# An antibody Fv against a Phytophthora Myb-like protein

The target was a Myb-like domain-containing protein from Phytophthora, possibly just one domain of it. The site was mostly helical, with the stretch from Arg19 to Arg25 on one hand and, on the other, an acidic run from Glu87 to Glu108 that included Leu94, Leu95 and Leu102.

Target sequence: MSDEKRRNYSEEEDVMLLRQVLGDRPFQAQRGKITGAWDALAAKLVADDSFPRLKLSGKNAQSRFDKLVKTRRQENEESMAASGVSEEESEKALLLDELIELVDDHTESVCAAKAADTLKRQREEEASATARRLTMETL

Starting Fv: VH: EVQLLESGGGLVQPGGSLRLSCAASGFTFSGYSAMWVRQAPGKGLEWVSSITRSGRSIFYADTVKGRFTISRDNSKNTLYLQMNSLRAEDTAVYYCARSKSMLLPTDIYWGQGTLVTVSS VL: QSALTQPASVSGSPGQSITISCTGTSSGTRYLFFVSWYQQHPGKAPKLMIYDVSKRPSGVSNRFSGSKSGNTASLTISGLQAEDEADYYCSSFNTYEPGVFGTGTKVTVL

The predicted pose of the binder on its target:
């Protein structure tokens, strides 16, 4: 009852999730494999005796990760002065800042690969069209 | 090919200053976190300082805080270590290293190192 | 001072297995996650052998394995060979010192 009623994650659950995401990097999985990567990550968390949830789906793990990233991006935009003045900055914040950079790097890499593939297809289509035209002109 | 080449080491008197450089080539340096690690002759590895890809987050070992400054110039693919108020115990080979993740260095690459000697 | 303590030396005969320990100086939950192990031959830069406690980078022999139990991480070298004679360092995440190194272990092949 309480687990389904309350979807709140503790600080320790968030840290365990973020550590596992940094290690497994499910967001870097090949297209079509991302869901399976999140499912495997969630299974590792549930199998860990120190993780208090008895059940966690890959979808729920991904949703929590996305929310944590969104919140941290907002915090970073609102104030640089709120960044740690002391060396006591939380592990959660350090993990999130590094993960945000890795997520953004991957997104940028995927966009670049897509653009290159589109250009290659256009050149191949142009070459095929030219070959067909030359064949038609000689008939 | 990935390369990291440290320079700027040498002999300096106690209280003096040196600026180390690490020139990166063969990869896009701005996509990587970077660090300085030193090793005194016959001794172990000692982490000195780290800097994130953008330079937004910077970390120092307690032994160098207030004396050393790490920086980077992503347009020149170069990492720097400004060393002030040098002491005999700062004598070491200084390595630069890069990794996409500071916390989980799956793709860490090390330079060859540059020797800093602090002696009267 | 290092927060990660290793034995000063470990030795073994060719073909044997040896284990190097890496122990944190406090019982906190944050200093033995993401344990890495480095091999360093004399005059050379360190080489990454193990990351994330037990994972091997491409090109590293499966004779090298890592594990963690409680506050201690371990590197095991099976089938010990002369080329394994080197210094070995653990490293771990720390909120204040990302990338702290252990005290180092000299491995001698008898």
């Amino acid at each position: 009852m309480s687990d389904e009623k309350r979807r709140n994650y503790s600080e320790e659950e968030d840290v365990m999730l973020l550590r596992q995401v940094l290690g497994d990097r499910p967001f870097q999985a090949q297209r079509g494999k991302i869901t399976g990567a999140w499912d495997a990550l969630a299974a590792k968390l549930v199998a860990d005796d120190s993780f208090p949830r008895l059940k966690l789906s890959g979808k729920n793990a991904q949703s929590r990760f996305d929310k944590l990233v969104k919140t941290r991006r907002q915090e970073n935009e609102e104030s640089m002065a709120a960044s740690g003045v002391s060396e006591e900055e939380s592990e959660k914040a350090l993990l999130l800042d590094e993960l945000i950079e890795l997520v953004d790097d991957h997104t940028e890499s995927v966009c670049a690969a897509k653009a290159a593939d589109t250009l290659k297809r256009q050149r191949e289509e142009e070459a095929s069209a030219t070959a067909r035209r030359l064949t038609m002109e000689t008939l | 090919e990935v390369q990291l080449l440290e320079s700027g080491g040498g002999l300096v008197q106690p209280g003096g200053s040196l600026r180390l450089s690490c020139a990166a080539s063969g990869f896009t340096f701005s996509g990587y976190s970077a660090m300085w690690v030193r090793q005194a002759p016959g001794k172990g590895l000692e982490w000195v300082s780290s800097i994130t890809r953008s330079g937004r987050s910077i970390f120092y070992a307690d032994t160098v805080k207030g004396r050393f400054t790490i920086s980077r110039d992503n347009s020149k693919n170069t990492l720097y270590l400004q060393m002030n108020s040098l002491r005999a115990e700062d004598t070491a080979v200084y390595y630069c290293a890069r990794s996409k993740s500071m916390l989980l260095p799956t793709d860490i690459y090390w330079g060859q190192g540059t020797l800093v000697t602090v002696s009267s | 001072q290092s927060a990660l303590t290793q034995p000063a030396s470990v030795s073994g005969s060719p073909g044997q297995s040896i284990t190097i320990s890496c122990t944190g100086t406090s019982s906190g939950t944050r200093y033995l996650f993401f344990v890495s192990w480095y091999q360093q031959h004399p005059g050379k830069a360190p080489k990454l052998m193990i990351y994330d406690v037990s994972k091997r980078p491409s090109g590293v022999s499966n004779r090298f394995s890592g594990s963690k139990s409680g506050n201690t991480a371990s590197l095991t070298i099976s089938g010990l060979q002369a080329e394994d004679e080197a210094d070995y360092y653990c490293s771990s995440f720390n909120t204040y010192e990302p990338g702290v190194f252990g005290t180092g272990t000299k491995v001698t092949v008898l």

All structures and binding changes here came from computer prediction, and none was measured at the bench. H: and L: mark the antibody's heavy and light chains, each numbered sequentially, and residues without a prefix belong to the target. Every mutant was compared with the parent sequence, meaning the best design up to that point.

## CDR-H3 and its surroundings

What H:serine 101 to aspartate and L:phenylalanine 34 to leucine did together, basically, was sharply reduce predicted binding. In the parent sequence, H:Ser101 in CDR-H3 had hydrogen-bonded to Glu98, and L:Phe34 in CDR-L1 had lain against Arg19, Leu22 and Gly23. The mutant could not be placed reliably, so there were no new contacts to read. A carboxylate beside Glu98 would probably be repelled, and leucine offers less surface than a ring, but either edit could have been responsible.

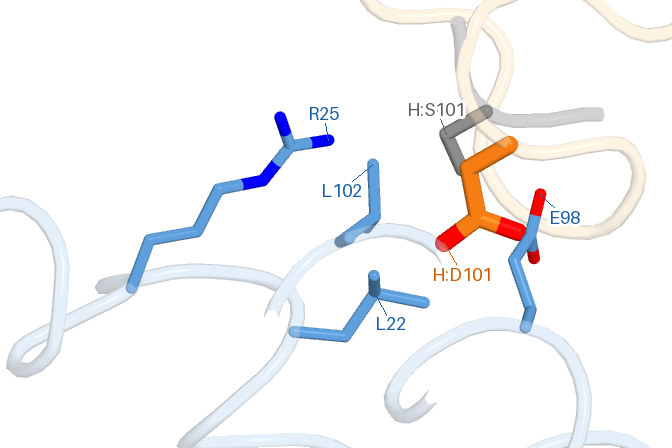
H:serine 101 to aspartate, laid onto the parent's pose near Leu22, Arg25, Glu98 and Leu102, with the old side chain gray, the new one orange and target residues blue. These views use one predicted model apiece and draw its polar contacts as dashes; the text counts only contacts that most of the models share.

Modeled next was H:leucine 104 to asparagine, and it appeared to impair binding severely. This CDR-H3 leucine had rested on Leu22, and with asparagine no trustworthy pose emerged. Since it was the only edit, the likely lesson was that Leu22 needed a nonpolar partner and an amide of similar size would not do.

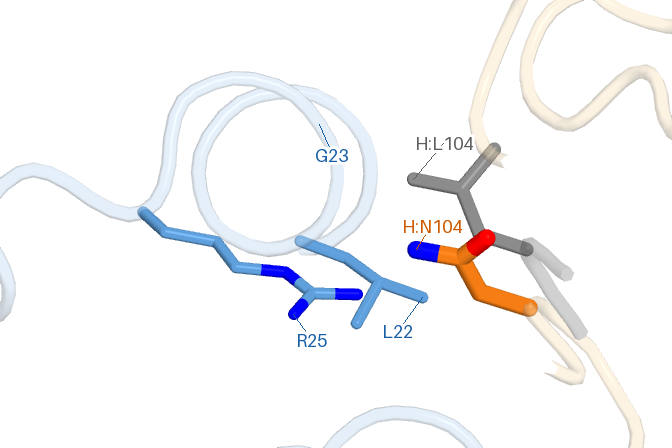
H:leucine 104 to asparagine, with Leu22, Gly23 and Arg25.

The H:glycine 31 to lysine mutant showed improved predicted binding. The glycine, in CDR-H1, had made no lasting contact, whereas lysine reached Glu108 and formed a salt bridge. H:Leu103 also picked up a contact with Leu94. A long, positive side chain seemed well suited to this end of the acidic helix, and the mutant became the parent sequence.

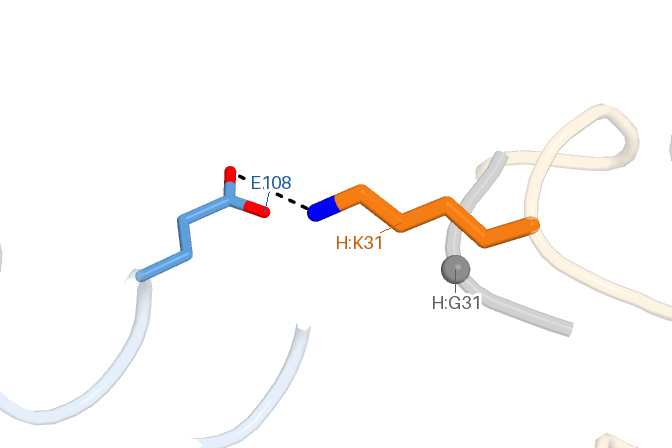
H:glycine 31 to lysine, with Glu108.

What H:serine 101 to threonine, L:phenylalanine 93 to tyrosine and L:threonine 95 to isoleucine did as a set was boost predicted binding. H:Thr101 gave up serine's hydrogen bond to Glu98 and instead fitted against Glu98 and Leu102, plausibly helped by its extra methyl group. Both CDR-L3 positions touched Glu91 before and after. The clearest contact change was therefore in CDR-H3, though the credit could not be divided. All three edits were carried forward.

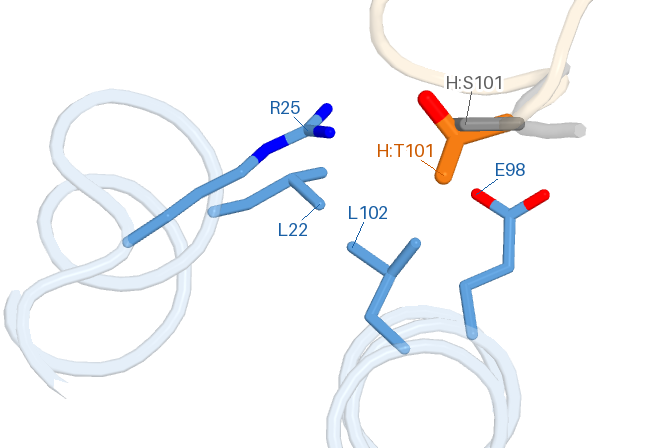
H:serine 101 to threonine, with Leu22, Arg25, Glu98 and Leu102.

## The second CDRs and the contacts around Glu98 and Arg19

With H:arginine 56 to tyrosine and L:aspartate 52 to glutamine modeled together, binding appeared to be badly impaired. H:Arg56 in CDR-H2 had bridged to Glu89 and Asp97 and hydrogen-bonded to Asn76, despite lying near the positive Arg72. Tyrosine kept none of this. L:Gln52 in CDR-L2 turned a glancing contact with Gly23 into a hydrogen bond to its backbone, but the pose shifted, L:Lys55 lost its own bond to that backbone, and L:Phe34 left Leu22. Losing the arginine's salt bridges was the likelier cause, although the pair was never separated.

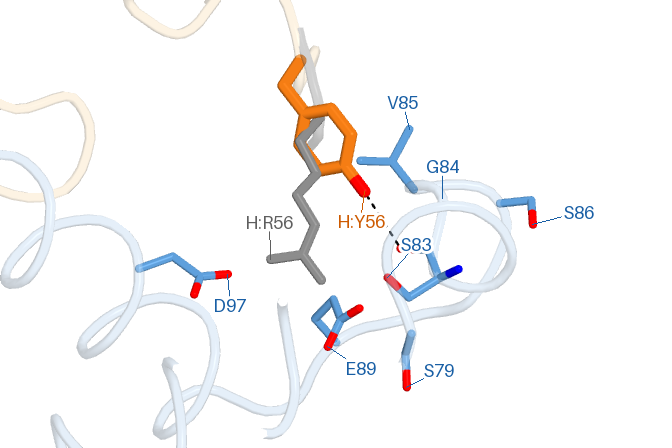
H:arginine 56 to tyrosine, with target residues including Ser86, Glu89 and Asp97.

The H:threonine 101 to asparagine mutant showed greatly reduced predicted binding. Asparagine restored a hydrogen bond to Glu98 and touched Leu22, but lost threonine's contact with Leu102. A hydrogen bond to Glu98 was evidently not enough. Given that serine had also been accommodated, I suspect the amide was the wrong size or shape for this spot.

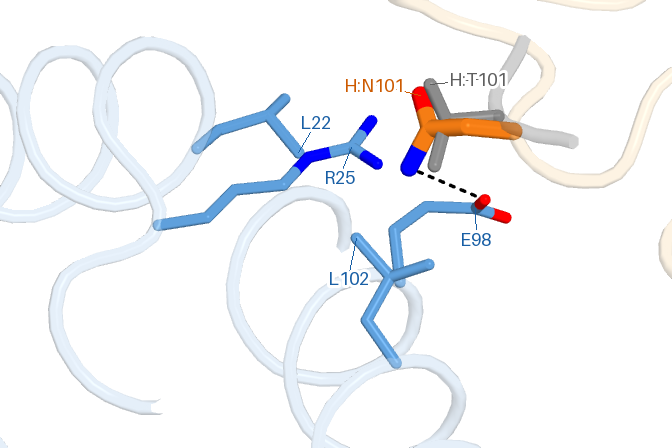
H:threonine 101 to asparagine, with Leu22, Arg25, Glu98 and Leu102.

What L:phenylalanine 33 to asparagine did, basically, was leave predicted binding as it was. The CDR-L1 ring had leaned on Arg19, and asparagine kept that contact while adding a hydrogen bond. Elsewhere, H:Arg56 moved away from Arg72 and lost its bond to Asn76. Arg19 seemed content with either an aromatic or a neutral polar neighbor, and the parent sequence was retained.

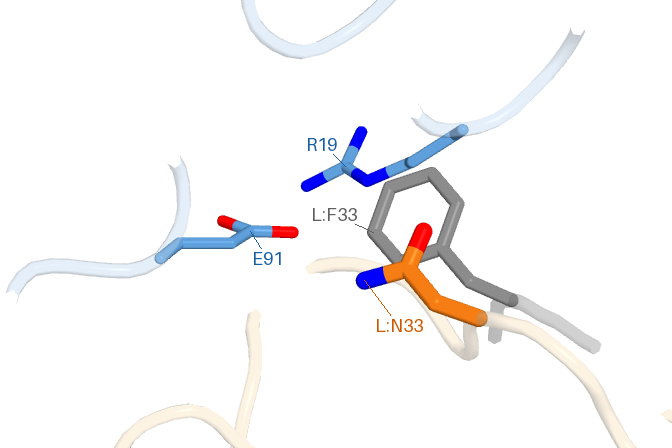
L:phenylalanine 33 to asparagine, with Arg19 and Glu91.

The next model combined H:serine 33 to glycine, H:arginine 56 to asparagine and H:leucine 103 to valine, and binding appeared to be impaired. Glycine lost the serine's faint contact with Glu98. H:Asn56 traded the arginine's salt bridges and Asn76 contacts for a backbone hydrogen bond with Ser86. H:Leu103 had contacted Leu94, Leu95 and Glu98, with a backbone hydrogen bond to the last, while the shorter valine touched only Leu22 and Leu94. Both charge pairing and packing had thinned, and either could account for the decline.

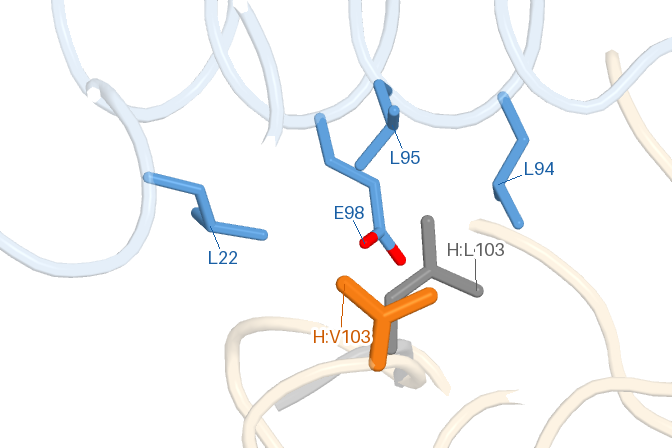
H:leucine 103 to valine, with Leu22, Leu94, Leu95 and Glu98.

The mutant carrying H:threonine 101 to valine, L:phenylalanine 33 to aspartate and L:phenylalanine 34 to glutamine showed reduced predicted binding. In a shifted pose, H:Val101 lay against Leu22 and Arg25 rather than Glu98 and Leu102. L:Asp33 no longer held Arg19, despite its opposite charge, and L:Gln34 left Arg19 and Leu22 and only grazed Gly23. New hydrogen bonds from H:Ser54 to Glu101 and a contact from L:Ile95 to Leu95 came at the cost of L:Lys55's bond to Gly23 and L:Tyr93's contact with Glu91. Removing both CDR-L1 rings may have loosened that side, but the loss of threonine's hydroxyl could also have mattered.

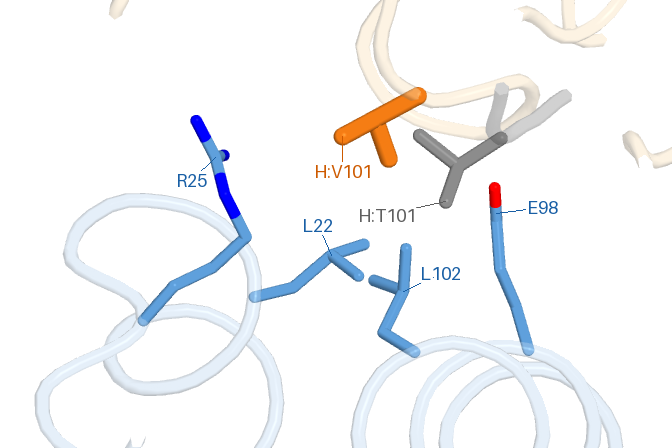
H:threonine 101 to valine, with Leu22, Arg25, Glu98 and Leu102.

## CDR-H2 and CDR-L1

What H:serine 57 to threonine and L:phenylalanine 34 to tyrosine did together was leave predicted binding about the same. H:Ser57 had had no stable partner, and threonine reached Leu94. L:Tyr34 moved from Arg19 and Leu22 to Gly23 and Asp24, hydrogen-bonding to Gln20 and Asp24. H:Ser33 gained a bond to Glu98 and H:Lys100 a contact with Leu102, while L:Tyr93 lost Glu91. Gains and losses may simply have canceled, and neither edit was kept.

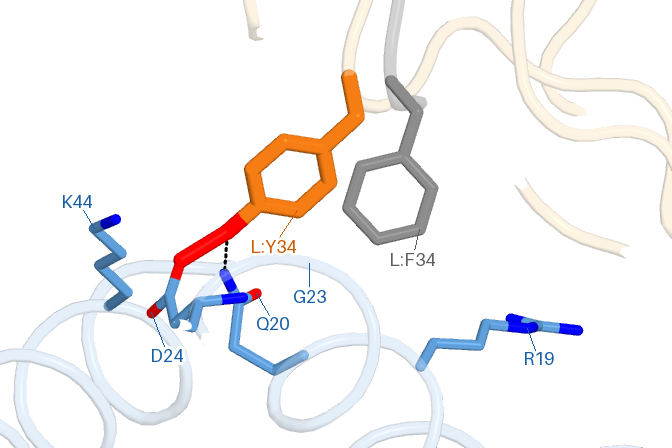
L:phenylalanine 34 to tyrosine, with the old binder laid onto the new pose near Arg19, Gln20, Gly23 and Asp24.

Modeled in this case were H:serine 57 to tyrosine and L:threonine 29 to valine, and they appeared to enhance binding. Where serine had been idle, H:Tyr57 lay against Glu89, Leu94 and Asp97 and hydrogen-bonded to Arg72 and Asp97. A ring tipped with a hydroxyl suits such a mixed surface, covering nonpolar atoms while still pairing with charged groups. H:Arg56 gained a salt bridge to Glu87, H:Ser33 a bond to Glu98, and H:Lys100 a contact with Leu102. The light-chain position had no steady contact either way, so the tyrosine was the probable source, though it was not tested alone. Both edits entered the parent sequence.

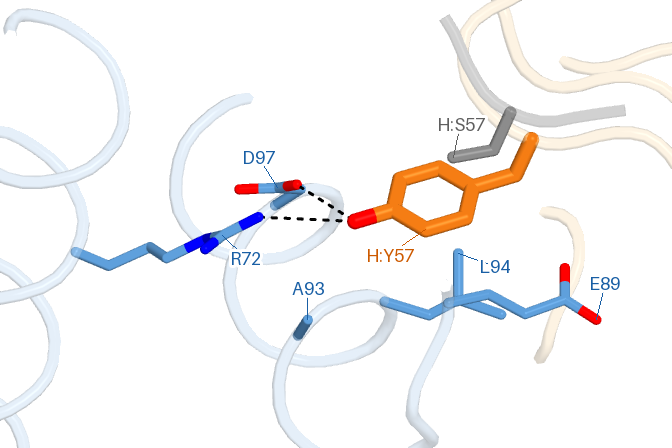
H:serine 57 to tyrosine, with Arg72, Glu89, Ala93, Leu94 and Asp97.

## Around Leu94 and Glu91

The mutant with H:phenylalanine 59 to arginine, H:leucine 103 to lysine and L:lysine 55 to threonine showed greatly reduced predicted binding, and had no dependable pose. H:Phe59 had covered Glu89 and Leu94, and H:Leu103 had sat among Leu22, Leu94 and Leu95. L:Lys55 had bonded to the Gly23 backbone and bridged to Asp24. Putting charges against the leucines was probably costly even on so acidic a target, but threonine would also be unable to keep the Asp24 salt bridge.

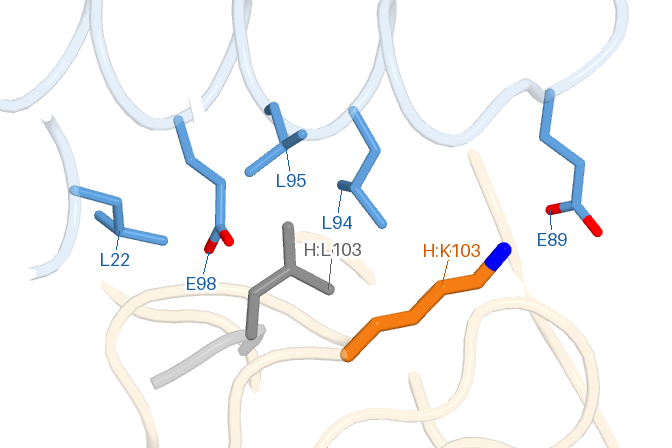
H:leucine 103 to lysine, laid onto the parent's pose near Leu22, Leu94, Leu95 and Glu98.

What H:methionine 102 to lysine did, basically, was cut predicted binding steeply. Methionine had rested on Leu94 while its backbone hydrogen-bonded to Glu98. Lysine made a salt bridge to Glu98 but lost both earlier interactions, and the pose shifted. H:Leu103 gained contact with Glu98, but H:Ser33 lost its bond there, H:Arg56 lost Glu87 and H:Phe59 lost Glu89. A salt bridge in the middle of the interface apparently could not repay the disturbed packing.

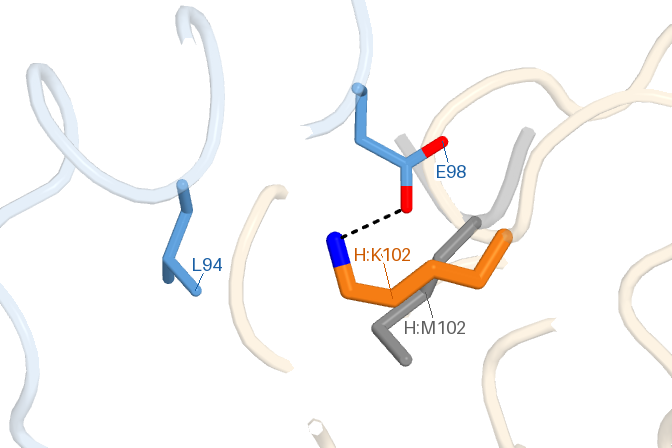
H:methionine 102 to lysine, with Leu94 and Glu98.

When L:glycine 28 to aspartate, L:phenylalanine 33 to asparagine and L:isoleucine 95 to valine were modeled together, binding appeared essentially unaffected. L:Asp28, like the glycine, stayed clear of the target. L:Asn33 kept the contact with Arg19 and L:Val95 the one with Glu91, while H:Arg56 lost its bridge to Glu87. These light-chain positions seemed tolerant, and the parent sequence stood.

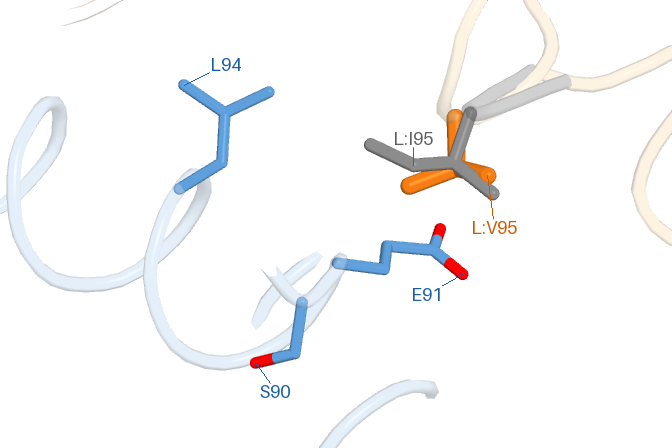
L:isoleucine 95 to valine, with Ser90, Glu91 and Leu94.

## What the target wants

The best design was the parent sequence carrying H:Lys31, H:Tyr57, H:Thr101, L:Val29, L:Tyr93 and L:Ile95. Its interface was modeled with confidence, and it was predicted to bind far better than the starting Fv.

Best design: VH: EVQLLESGGGLVQPGGSLRLSCAASGFTFSKYSAMWVRQAPGKGLEWVSSITRSGRYIFYADTVKGRFTISRDNSKNTLYLQMNSLRAEDTAVYYCARSKTMLLPTDIYWGQGTLVTVSS VL: QSALTQPASVSGSPGQSITISCTGTSSGVRYLFFVSWYQQHPGKAPKLMIYDVSKRPSGVSNRFSGSKSGNTASLTISGLQAEDEADYYCSSYNIYEPGVFGTGTKVTVL

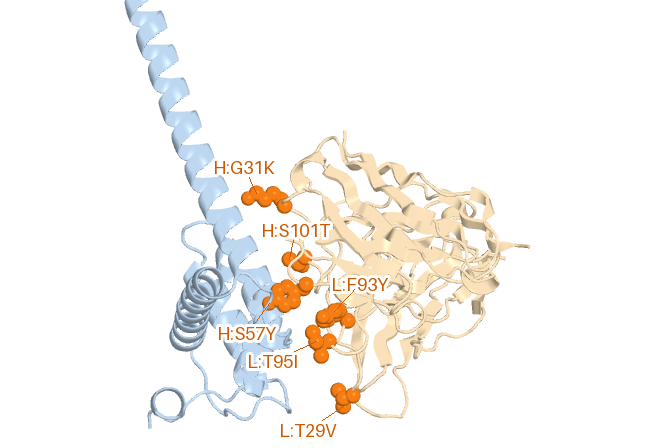
The whole final complex, with the target pale blue, the binder pale orange and side chains that differ from the start as orange spheres.

The predictions favored a nonpolar center, with H:Met102, H:Leu103, H:Leu104 and H:Phe59 covering Leu22, Leu94 and Leu95, and the CDR-H3 backbone hydrogen-bonding to Glu98. Beside it they favored a small hydroxyl-bearing residue at H:101, where threonine reached Leu102, and a tyrosine at H:57 spanning Arg72, Leu94 and Asp97.

Positive charge was favored around that center. H:Lys31, H:Arg53 and H:Lys100 paired with the acids Glu101, Asp105 and Glu108, H:Arg56 with Glu87 and Asp97, and L:Lys55 with Asp24. In CDR-L1, L:33 accepted phenylalanine or asparagine, while L:34 seemed safest as an aromatic.

The clearest things to avoid, each from a single edit, were asparagine at H:101 or H:104 and lysine at H:102. Combined edits also argued, less firmly, against aspartate at H:101, replacing H:Arg56, and shortening or charging H:Leu103. In these models, a new hydrogen bond or salt bridge did not pay when it displaced packing against the target's leucines.